# Side-chain recognition in a minibinder designed against PncC

The target was the nicotinamide-nucleotide amidohydrolase PncC from Coriobacteriaceae.

Target sequence: MTDSFEQISAHNEELARDIVERASARGVTVSTAESLTAGMIASTIADIPGASAVLRGGAVTYCDEIKHRVLGVERETLDRYTAVSHQTAREMAVGSLELYQSDIAVSATGYAGPGGGTEDDPAGTFYIAWAHRSADGGVPVVDSVRCHYEGDRSCVRAHAVTEALGRIALVLNSME

Starting binder sequence: SLIDKADKFIEMAKKDGDKDLEDAAKDFKKAAEKDGSKTTKDLKRALLKAIESGKVNSALAYRMILRLN

The predicted pose of the binder on its target:
């Protein structure tokens, strides 16, 4: 069943509320690296009272040059895998983790539609990555997932927020 | 117990008036009872698979996972 933008957004607000409550209680901070969501992840977190203890910052990197310049995404990664890929999403998340000195960083990049997709990654396809510091202070732990949502542009973007928030929640749960 | 956590989550969803979350939590409880799952890790894994397969609303499932502690 395809939810409306309003239904997706309402569920995102409640998920963000749970995240802010848990993260603030633990002293855990979050940052974002956003392409297709264009600031919606950060904004959804910021809407929650108490978010200033949790949200360190976020970057909207809407084109390849800015992904490279702001988040340090490698030009080779962009050339080889494109902006919409596991590899780019992972480098975006690591870049955000380092830039904002957060405990958890999440990234989103994809094709919100109606155009812009490829045969392999049609419109509605997006990648979410998340990164966090290892317990020993070594190389950050980073992982990613390919998602797909059938819907118009606003619904795809809102669902990308859902999956980004969800991965923050999973990391918070694992830190218990 | 895991069943006790599920019951508390159901009651919280009822108090919030969140019918979608209430229904999801009830389905989760039935699955846990039927499957004989003993650990929070087992149930978390089942919820993640349900998200990936599209069988459950993602946001509701993520909220359940976050609150299983």

All structures and outcomes described here were computed, and none came from a measurement.

## 1. L66K

The mutation L66K placed a lysine in helix 4 of the starting binder. Leu66 had nestled among target residues Asp18, Ile19, Arg22 and Ala169, with a backbone hydrogen bond to Arg22. The variant was predicted to bind far more weakly, and the starting sequence remained the working design. No reliable binding mode emerged. Burying a charge in a partly nonpolar pocket beside an arginine probably cost more than the nearby aspartate could repay.

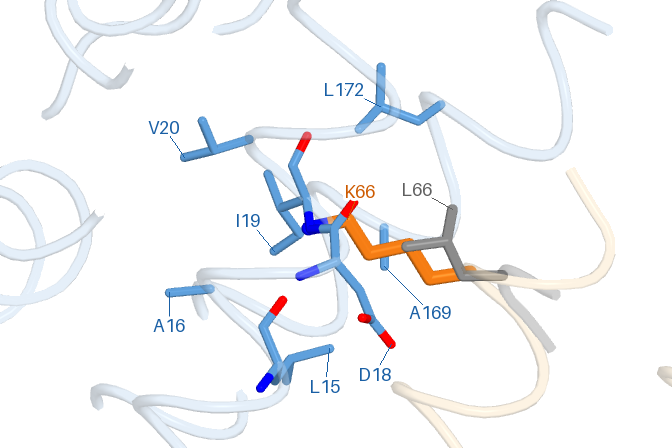
L66K overlaid on the earlier pose near target Asp18, Ile19 and Ala169, with the old side chain gray, the new one orange and target residues blue. Here and below, any dashes link polar atoms that lie close in one sampled model; the description keeps to bonds found in a majority of the models.

## 2. D20H, N57E, R63Y and N69Y

This variant combined D20H in helix 2, R63Y in helix 4 and the loop mutations N57E and N69Y. Arg63 had formed a salt bridge with target Asp18 while lying against Glu14 and Leu15. Asp20 had grazed target His11, Asn57 had hydrogen-bonded to target Asp3, and Asn69 had bonded to target Asn173 and touched Glu176.

The calculation strongly disfavored the combination, which could not be placed with confidence and was dropped. Loss of the salt bridge was a plausible cause, although the four effects could not be separated.

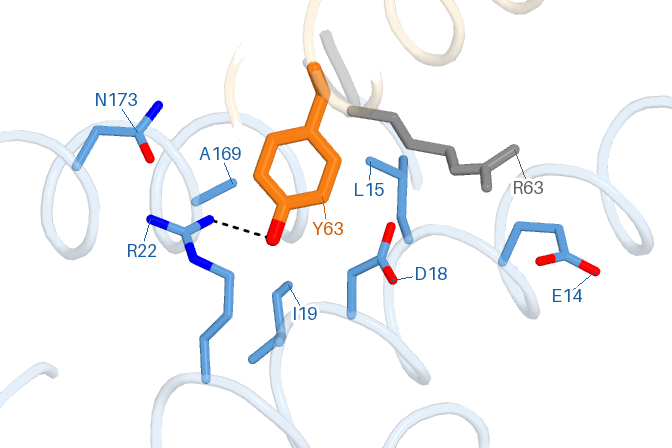
R63Y with target residues including Glu14, Leu15 and Asp18.

## 3. L60Y, Y62S, L66E and N69Y

Helix 4 received L60Y, Y62S and L66E, and the terminus N69Y. Tyr62 had rested against target Leu15, Glu163, Gly166 and Leu170, hydrogen-bonding to Glu163. Leu60 had skimmed target His11, Leu66 had filled its pocket, and Asn69 had met target Asn173 and Glu176.

The variant ranked far lower and was discarded. With no dependable complex to inspect, two explanations seemed likely: serine removed a broad aromatic surface, and glutamate brought a negative charge close to target Asp18.

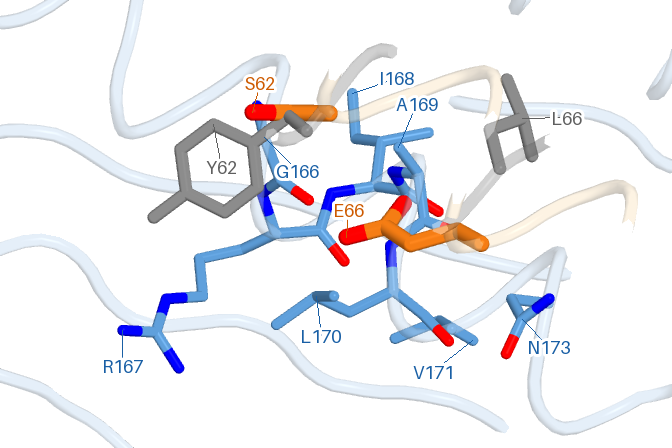
L66E and Y62S overlaid on the earlier pose, with target Gly166, Ala169, Leu170 and Asn173.

## 4. S58A

S58A removed the hydroxyl from Ser58, at the start of helix 4, which had hydrogen-bonded to target Glu163. The mutation was expected to enhance affinity, and the variant became the working design.

Ala58 made only glancing contact with target His159, Thr162 and Glu163, while binder Lys44 gained packing against target Leu170. Alanine's greater helix propensity may have helped. An exposed hydrogen bond can also be worth little, because both partners must give up water to form it.

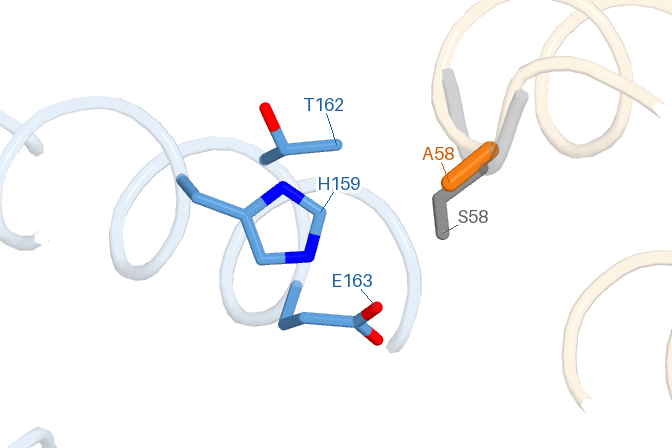
S58A beside target His159, Thr162 and Glu163.

## 5. K5D

K5D reversed a charge in helix 1, where Lys5 had made no persistent contact with the target. Weaker binding was predicted, so the lysine stayed. Asp5 also lay clear of the target, and the contacts offered no explanation. A change in helix stability or long-range electrostatics was possible.

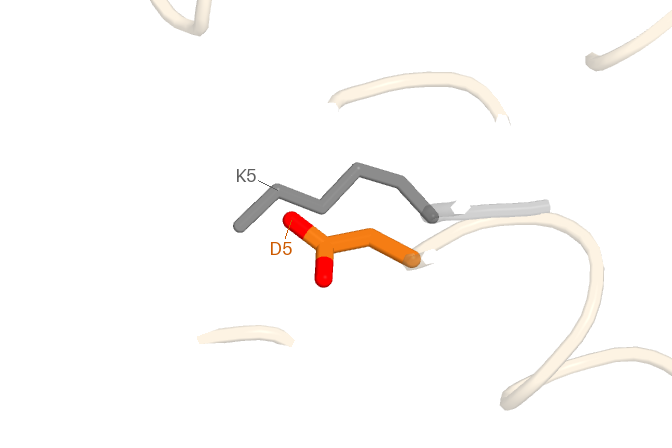
K5D, with no target residue near enough to be drawn.

## 6. K44I, N57A, Y62F and N69K

K44I in helix 3 was joined by N57A, Y62F and N69K. Lys44 had leaned on target Leu170, and Asn69 now only brushed target Arg22, Asn173 and Glu176. Asn57 and Tyr62 had hydrogen-bonded to target Asp3 and Glu163, respectively.

Together the mutations were expected to reduce affinity sharply, and none was kept. The binder's placement became uncertain. Phenylalanine preserved the ring at position 62 but lacked the bonding hydroxyl, one of several losses that may have contributed.

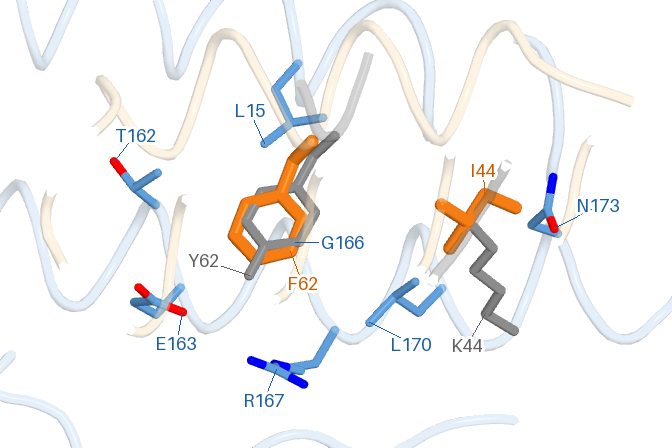
Y62F and K44I with target Leu15, Glu163, Leu170 and Asn173.

## 7. N69R

N69R lengthened the binder's terminal residue, which had lightly touched target Arg22, Asn173 and Glu176. This variant ranked far below the working design and was set aside.

Arg69 formed a salt bridge with target Glu176, but binder Lys44 lost its packing against target Leu170. An ion pair at the wet rim of an interface often yields little, although these modest changes did not account for the size of the decline.

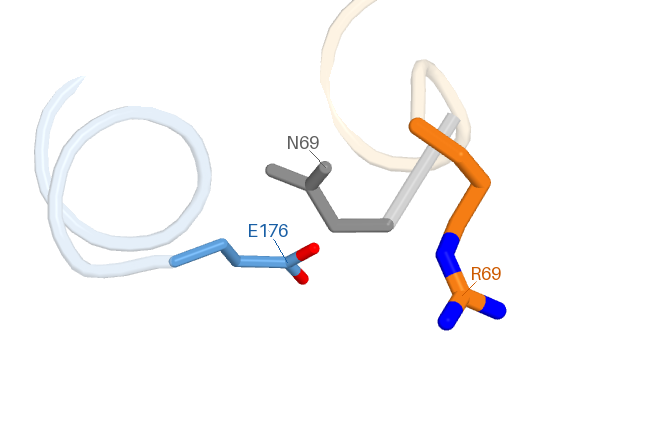
N69R and target Glu176, with the old binder overlaid on the new pose.

## 8. A6V, D16I, A24M and T40I

Four mutations added nonpolar bulk: A6V and D16I in helix 1, A24M in helix 2 and T40I in helix 3. None of the original residues had engaged the target steadily. The variant was predicted to bind more tightly, and all four joined S58A in the working design.

Only Ile16 reached the target, settling against His11. Binder Asn57 gained packing with that histidine as binder Leu60 lost it. Ala59 gained contact with target Leu15, and Lys44 left target Leu170. The benefit could have come from the new contacts or from a better-packed helical bundle, and no single mutation could be credited.

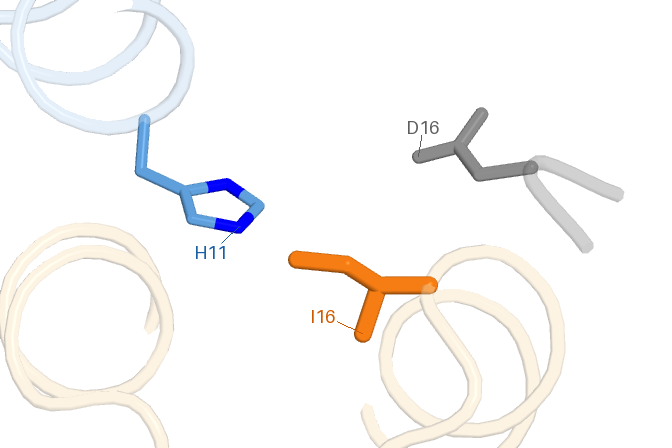
D16I and target His11, with the old binder overlaid on the new pose.

## 9. L48I

L48I exchanged one isomer for another in helix 3, where Leu48 had lain against target Leu170. The calculation disfavored the exchange, and leucine was retained. Ile48 made no lasting target contact, and binder Ala59 lost touch with target Leu15. Moving the branch point toward the backbone apparently left the side chain the wrong shape to reach its partner, despite similar hydrophobicity.

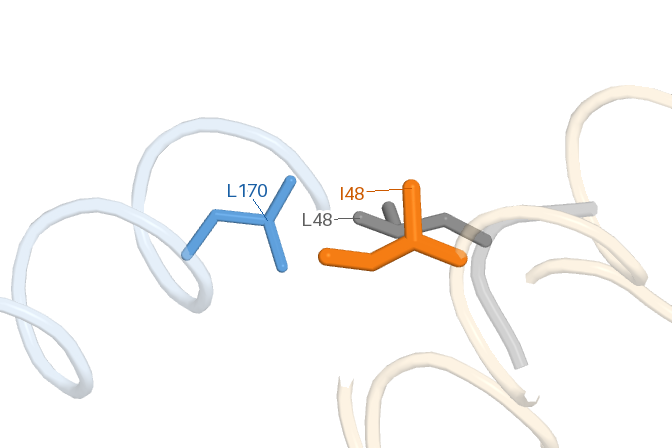
L48I opposite target Leu170.

## 10. K5N, I16D, A25L and A58P

The reversion I16D was combined with K5N, A25L and A58P. Ile16 had contacted target His11, and Ala58 had grazed target His159, Thr162 and Glu163. Lys5 and the helix 2 residue Ala25 had no steady partners on the target. Predicted affinity was essentially unchanged, and the working design stood.

Asp16 both touched and hydrogen-bonded to target His11, while Pro58 rested on target Thr162. Proline is often tolerated in the first turn of a helix. Isoleucine seemed dispensable at position 16, although opposing effects might have cancelled.

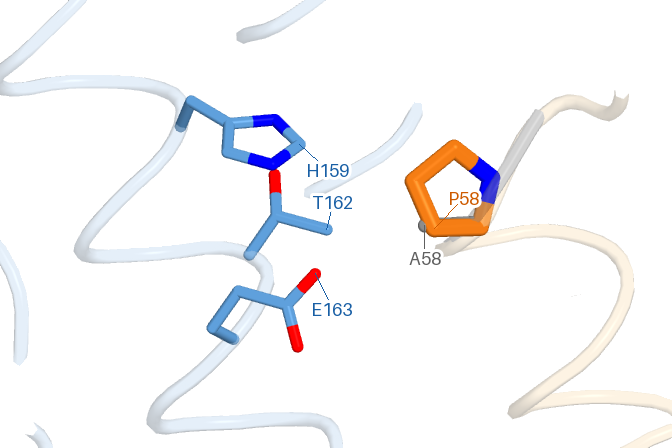
A58P beside target His159, Thr162 and Glu163.

## 11. A58T, A59Y, R63K and L66Y

A58T, A59Y, R63K and L66Y all fell in helix 4. Ala58 had sat lightly by target Thr162, and Ala59 against target His11 and Leu15. Arg63 had paired with target Asp18, and Leu66 had occupied its pocket, which now included target Leu172.

Much weaker binding was predicted, and the set was rejected. No convincing bound arrangement was found. The two tyrosines may have overfilled closely fitted sites, and lysine may not have reproduced arginine's geometry.

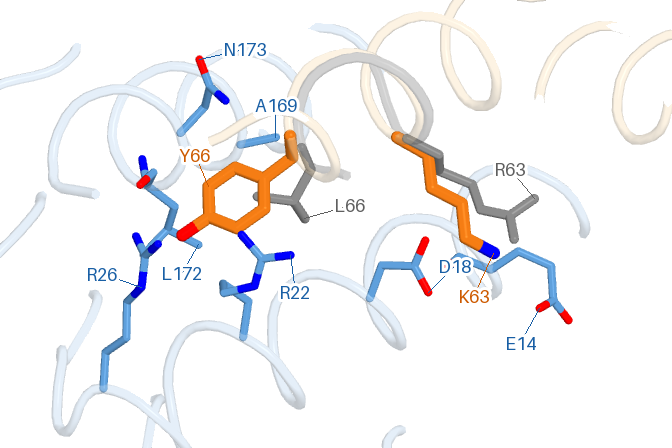
L66Y and R63K overlaid on the earlier pose, with target Glu14, Asp18, Arg22 and Leu172.

## 12. L66F

L66F introduced an aromatic ring where leucine had contacted target Asp18, Ile19, Arg22, Ala169 and Leu172. The variant ranked lower and was not carried forward.

Phe66 kept those partners and the backbone hydrogen bond, and added target Asn173. Elsewhere, binder Lys44 lost its hydrogen bond to target Asn173, Leu48 parted from target Leu170, and Ala59 from target Leu15. The larger ring probably fitted only by shifting the rest of the binder.

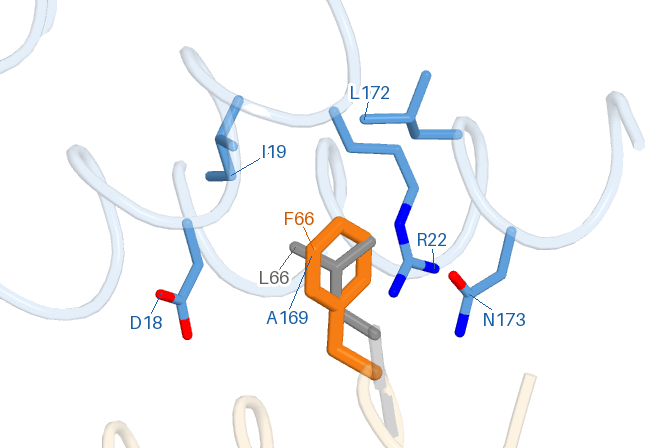
L66F among target Asp18, Ile19, Arg22, Ala169, Leu172 and Asn173.

## 13. K44Y, A59Y, I65T and L68D

This variant carried K44Y with the helix 4 mutations A59Y, I65T and L68D. Target Asn173 had hydrogen-bonded to binder Lys44 and the backbone of Ile65, and had been grazed by Leu68. Ile65 had also covered target Leu170, while Ala59 had faced target His11 and Leu15.

The combination was heavily disfavored by the calculation and went no further. It gave no trustworthy complex. Crowding at position 59 and loss of nonpolar surface at position 65 were reasonable suspects, but neither was isolated.

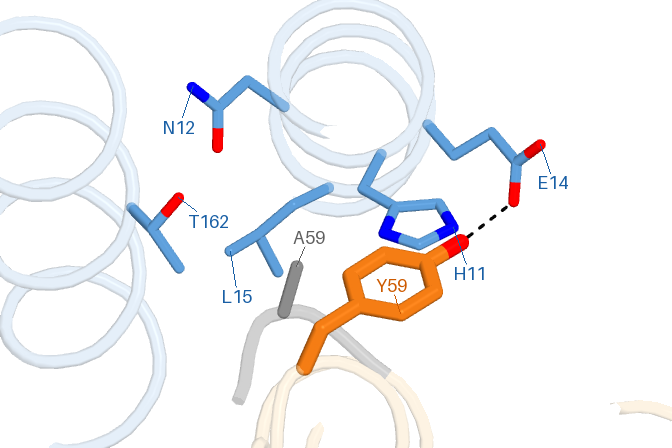
A59Y near target His11, Asn12, Leu15 and Thr162.

## 14. D20V

D20V replaced an acidic side chain in helix 2 that had no stable target contact in the working design. The two designs ranked about equally, and aspartate was kept. Val20 found no steady partner either, suggesting that a nonpolar group brought little when it had no target surface to cover.

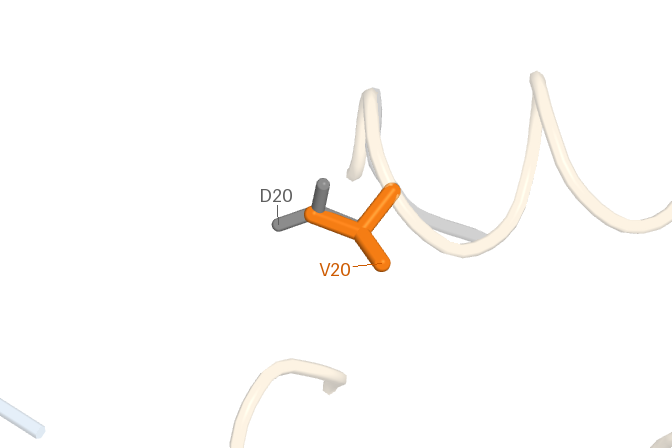
D20V, with no target residue within drawing range.

## 15. K44L, A59F, L66A and R67N

K44L, A59F, L66A and R67N were made together. Lys44 had bonded to target Asn173, Ala59 had met target His11 and Leu15, and Leu66 had filled the pocket by target Ile19. Arg67, in helix 4, had shared target Asp18 with binder Arg63 through its own salt bridge.

A large reduction in affinity was expected, and the working design was unchanged. No well-defined docking remained. The variant plausibly crowded one site, hollowed out another and gave up polar bonds as well.

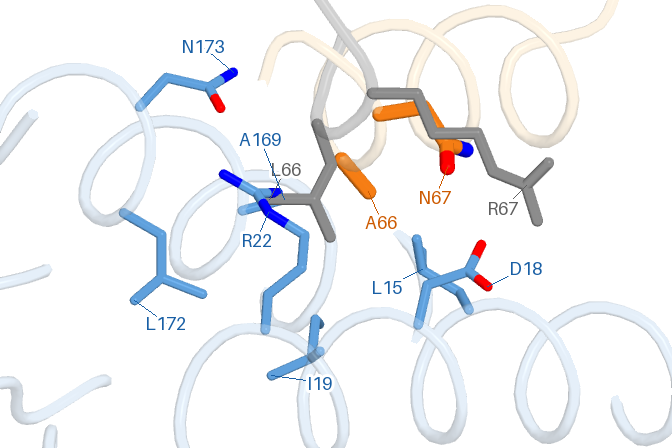
L66A and R67N with target Asp18, Ile19, Arg22 and Ala169.

## 16. A59T

A59T added a hydroxyl and a methyl group to the alanine that had fitted against target His11 and Leu15. The variant was predicted to bind far more weakly, so alanine remained.

Thr59 touched the same partners, and the only contact lost was between binder Asn69 and target Glu176, which hardly explained so large an effect. A β-branched, partly polar residue may have suited neither the helix nor the close approach to the target. That reading agreed with the low ranks of the combinations containing tyrosine or phenylalanine here.

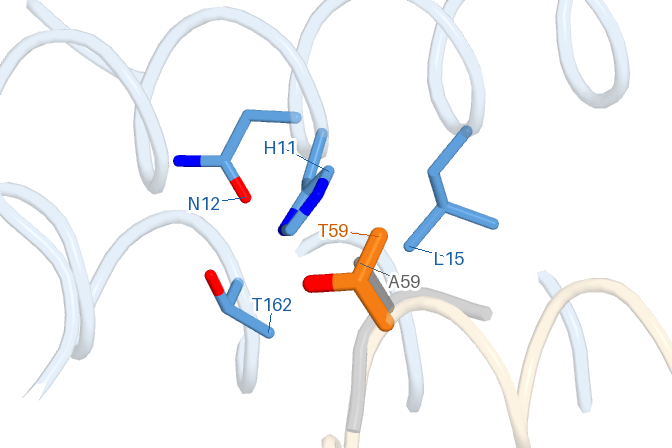
A59T beside target His11, Asn12, Leu15 and Thr162.

## 17. R63A

R63A truncated the arginine that had stretched across target Glu14 and Leu15 to pair with Asp18. The calculation strongly disfavored this mutation, and it was not adopted. The binder could no longer be positioned reliably, even with its Arg67 intact. Arg63 probably mattered both for its charge and for the packing of its long aliphatic stem.

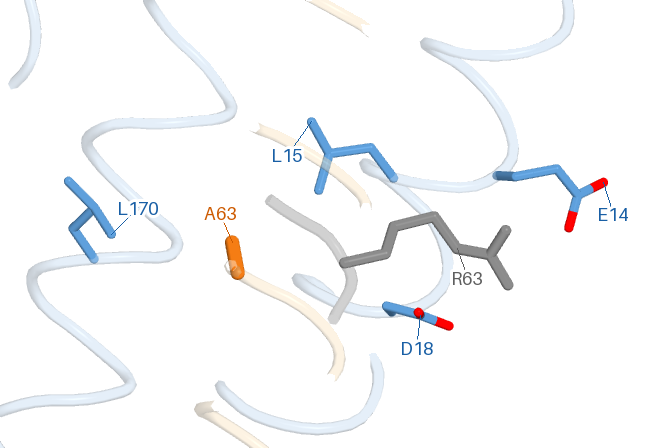
R63A overlaid on the earlier pose, with target Glu14, Leu15, Asp18 and Leu170.

## The final design and what the predictions favored

Variant 8 was the best design overall. It carried A6V, D16I, A24M, T40I and S58A, ranked far higher than the starting binder, and had a confidently predicted interface.

Final binder sequence: SLIDKVDKFIEMAKKIGDKDLEDMAKDFKKAAEKDGSKTIKDLKRALLKAIESGKVNAALAYRMILRLN

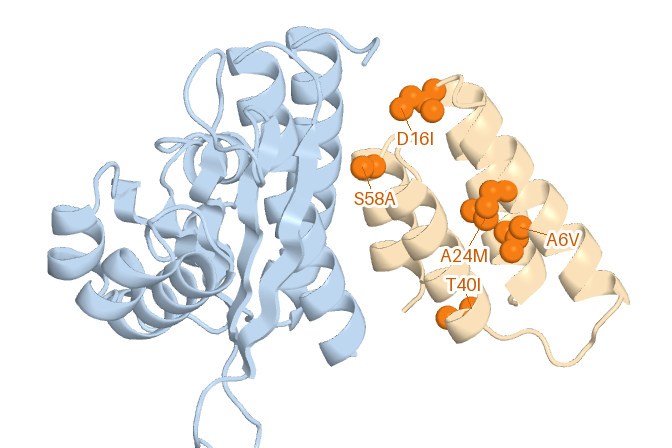
The final complex, with the target pale blue, the binder pale orange and side chains that differ from the start as orange spheres.

The predictions favored a binder whose helix 4 carried most of the interface. Position 59 was best served by a small alanine against target His11 and Leu15, position 63 by arginine paired with target Asp18, and position 66 by leucine in the pocket around target Ile19 and Ala169. From helix 3, leucine at position 48 reached target Leu170 where isoleucine did not. Alanine was preferred to serine at position 58.

Binder Tyr62 and Ile65 covered target Leu170 and hydrogen-bonded to target Glu163 and Asn173, respectively, while binder Lys44, Asn57 and Arg67 added polar contacts. These five were changed only in combinations, so their individual worth remained uncertain. Positions 16 and 20 appeared more permissive.

The calculations disfavored added bulk at position 59, truncation at 63, a charge or aromatic ring at 66, arginine at 69 and aspartate at 5. An extra contact or salt bridge did not ensure a higher rank, and both favored variants left the central side chains of helix 4 intact.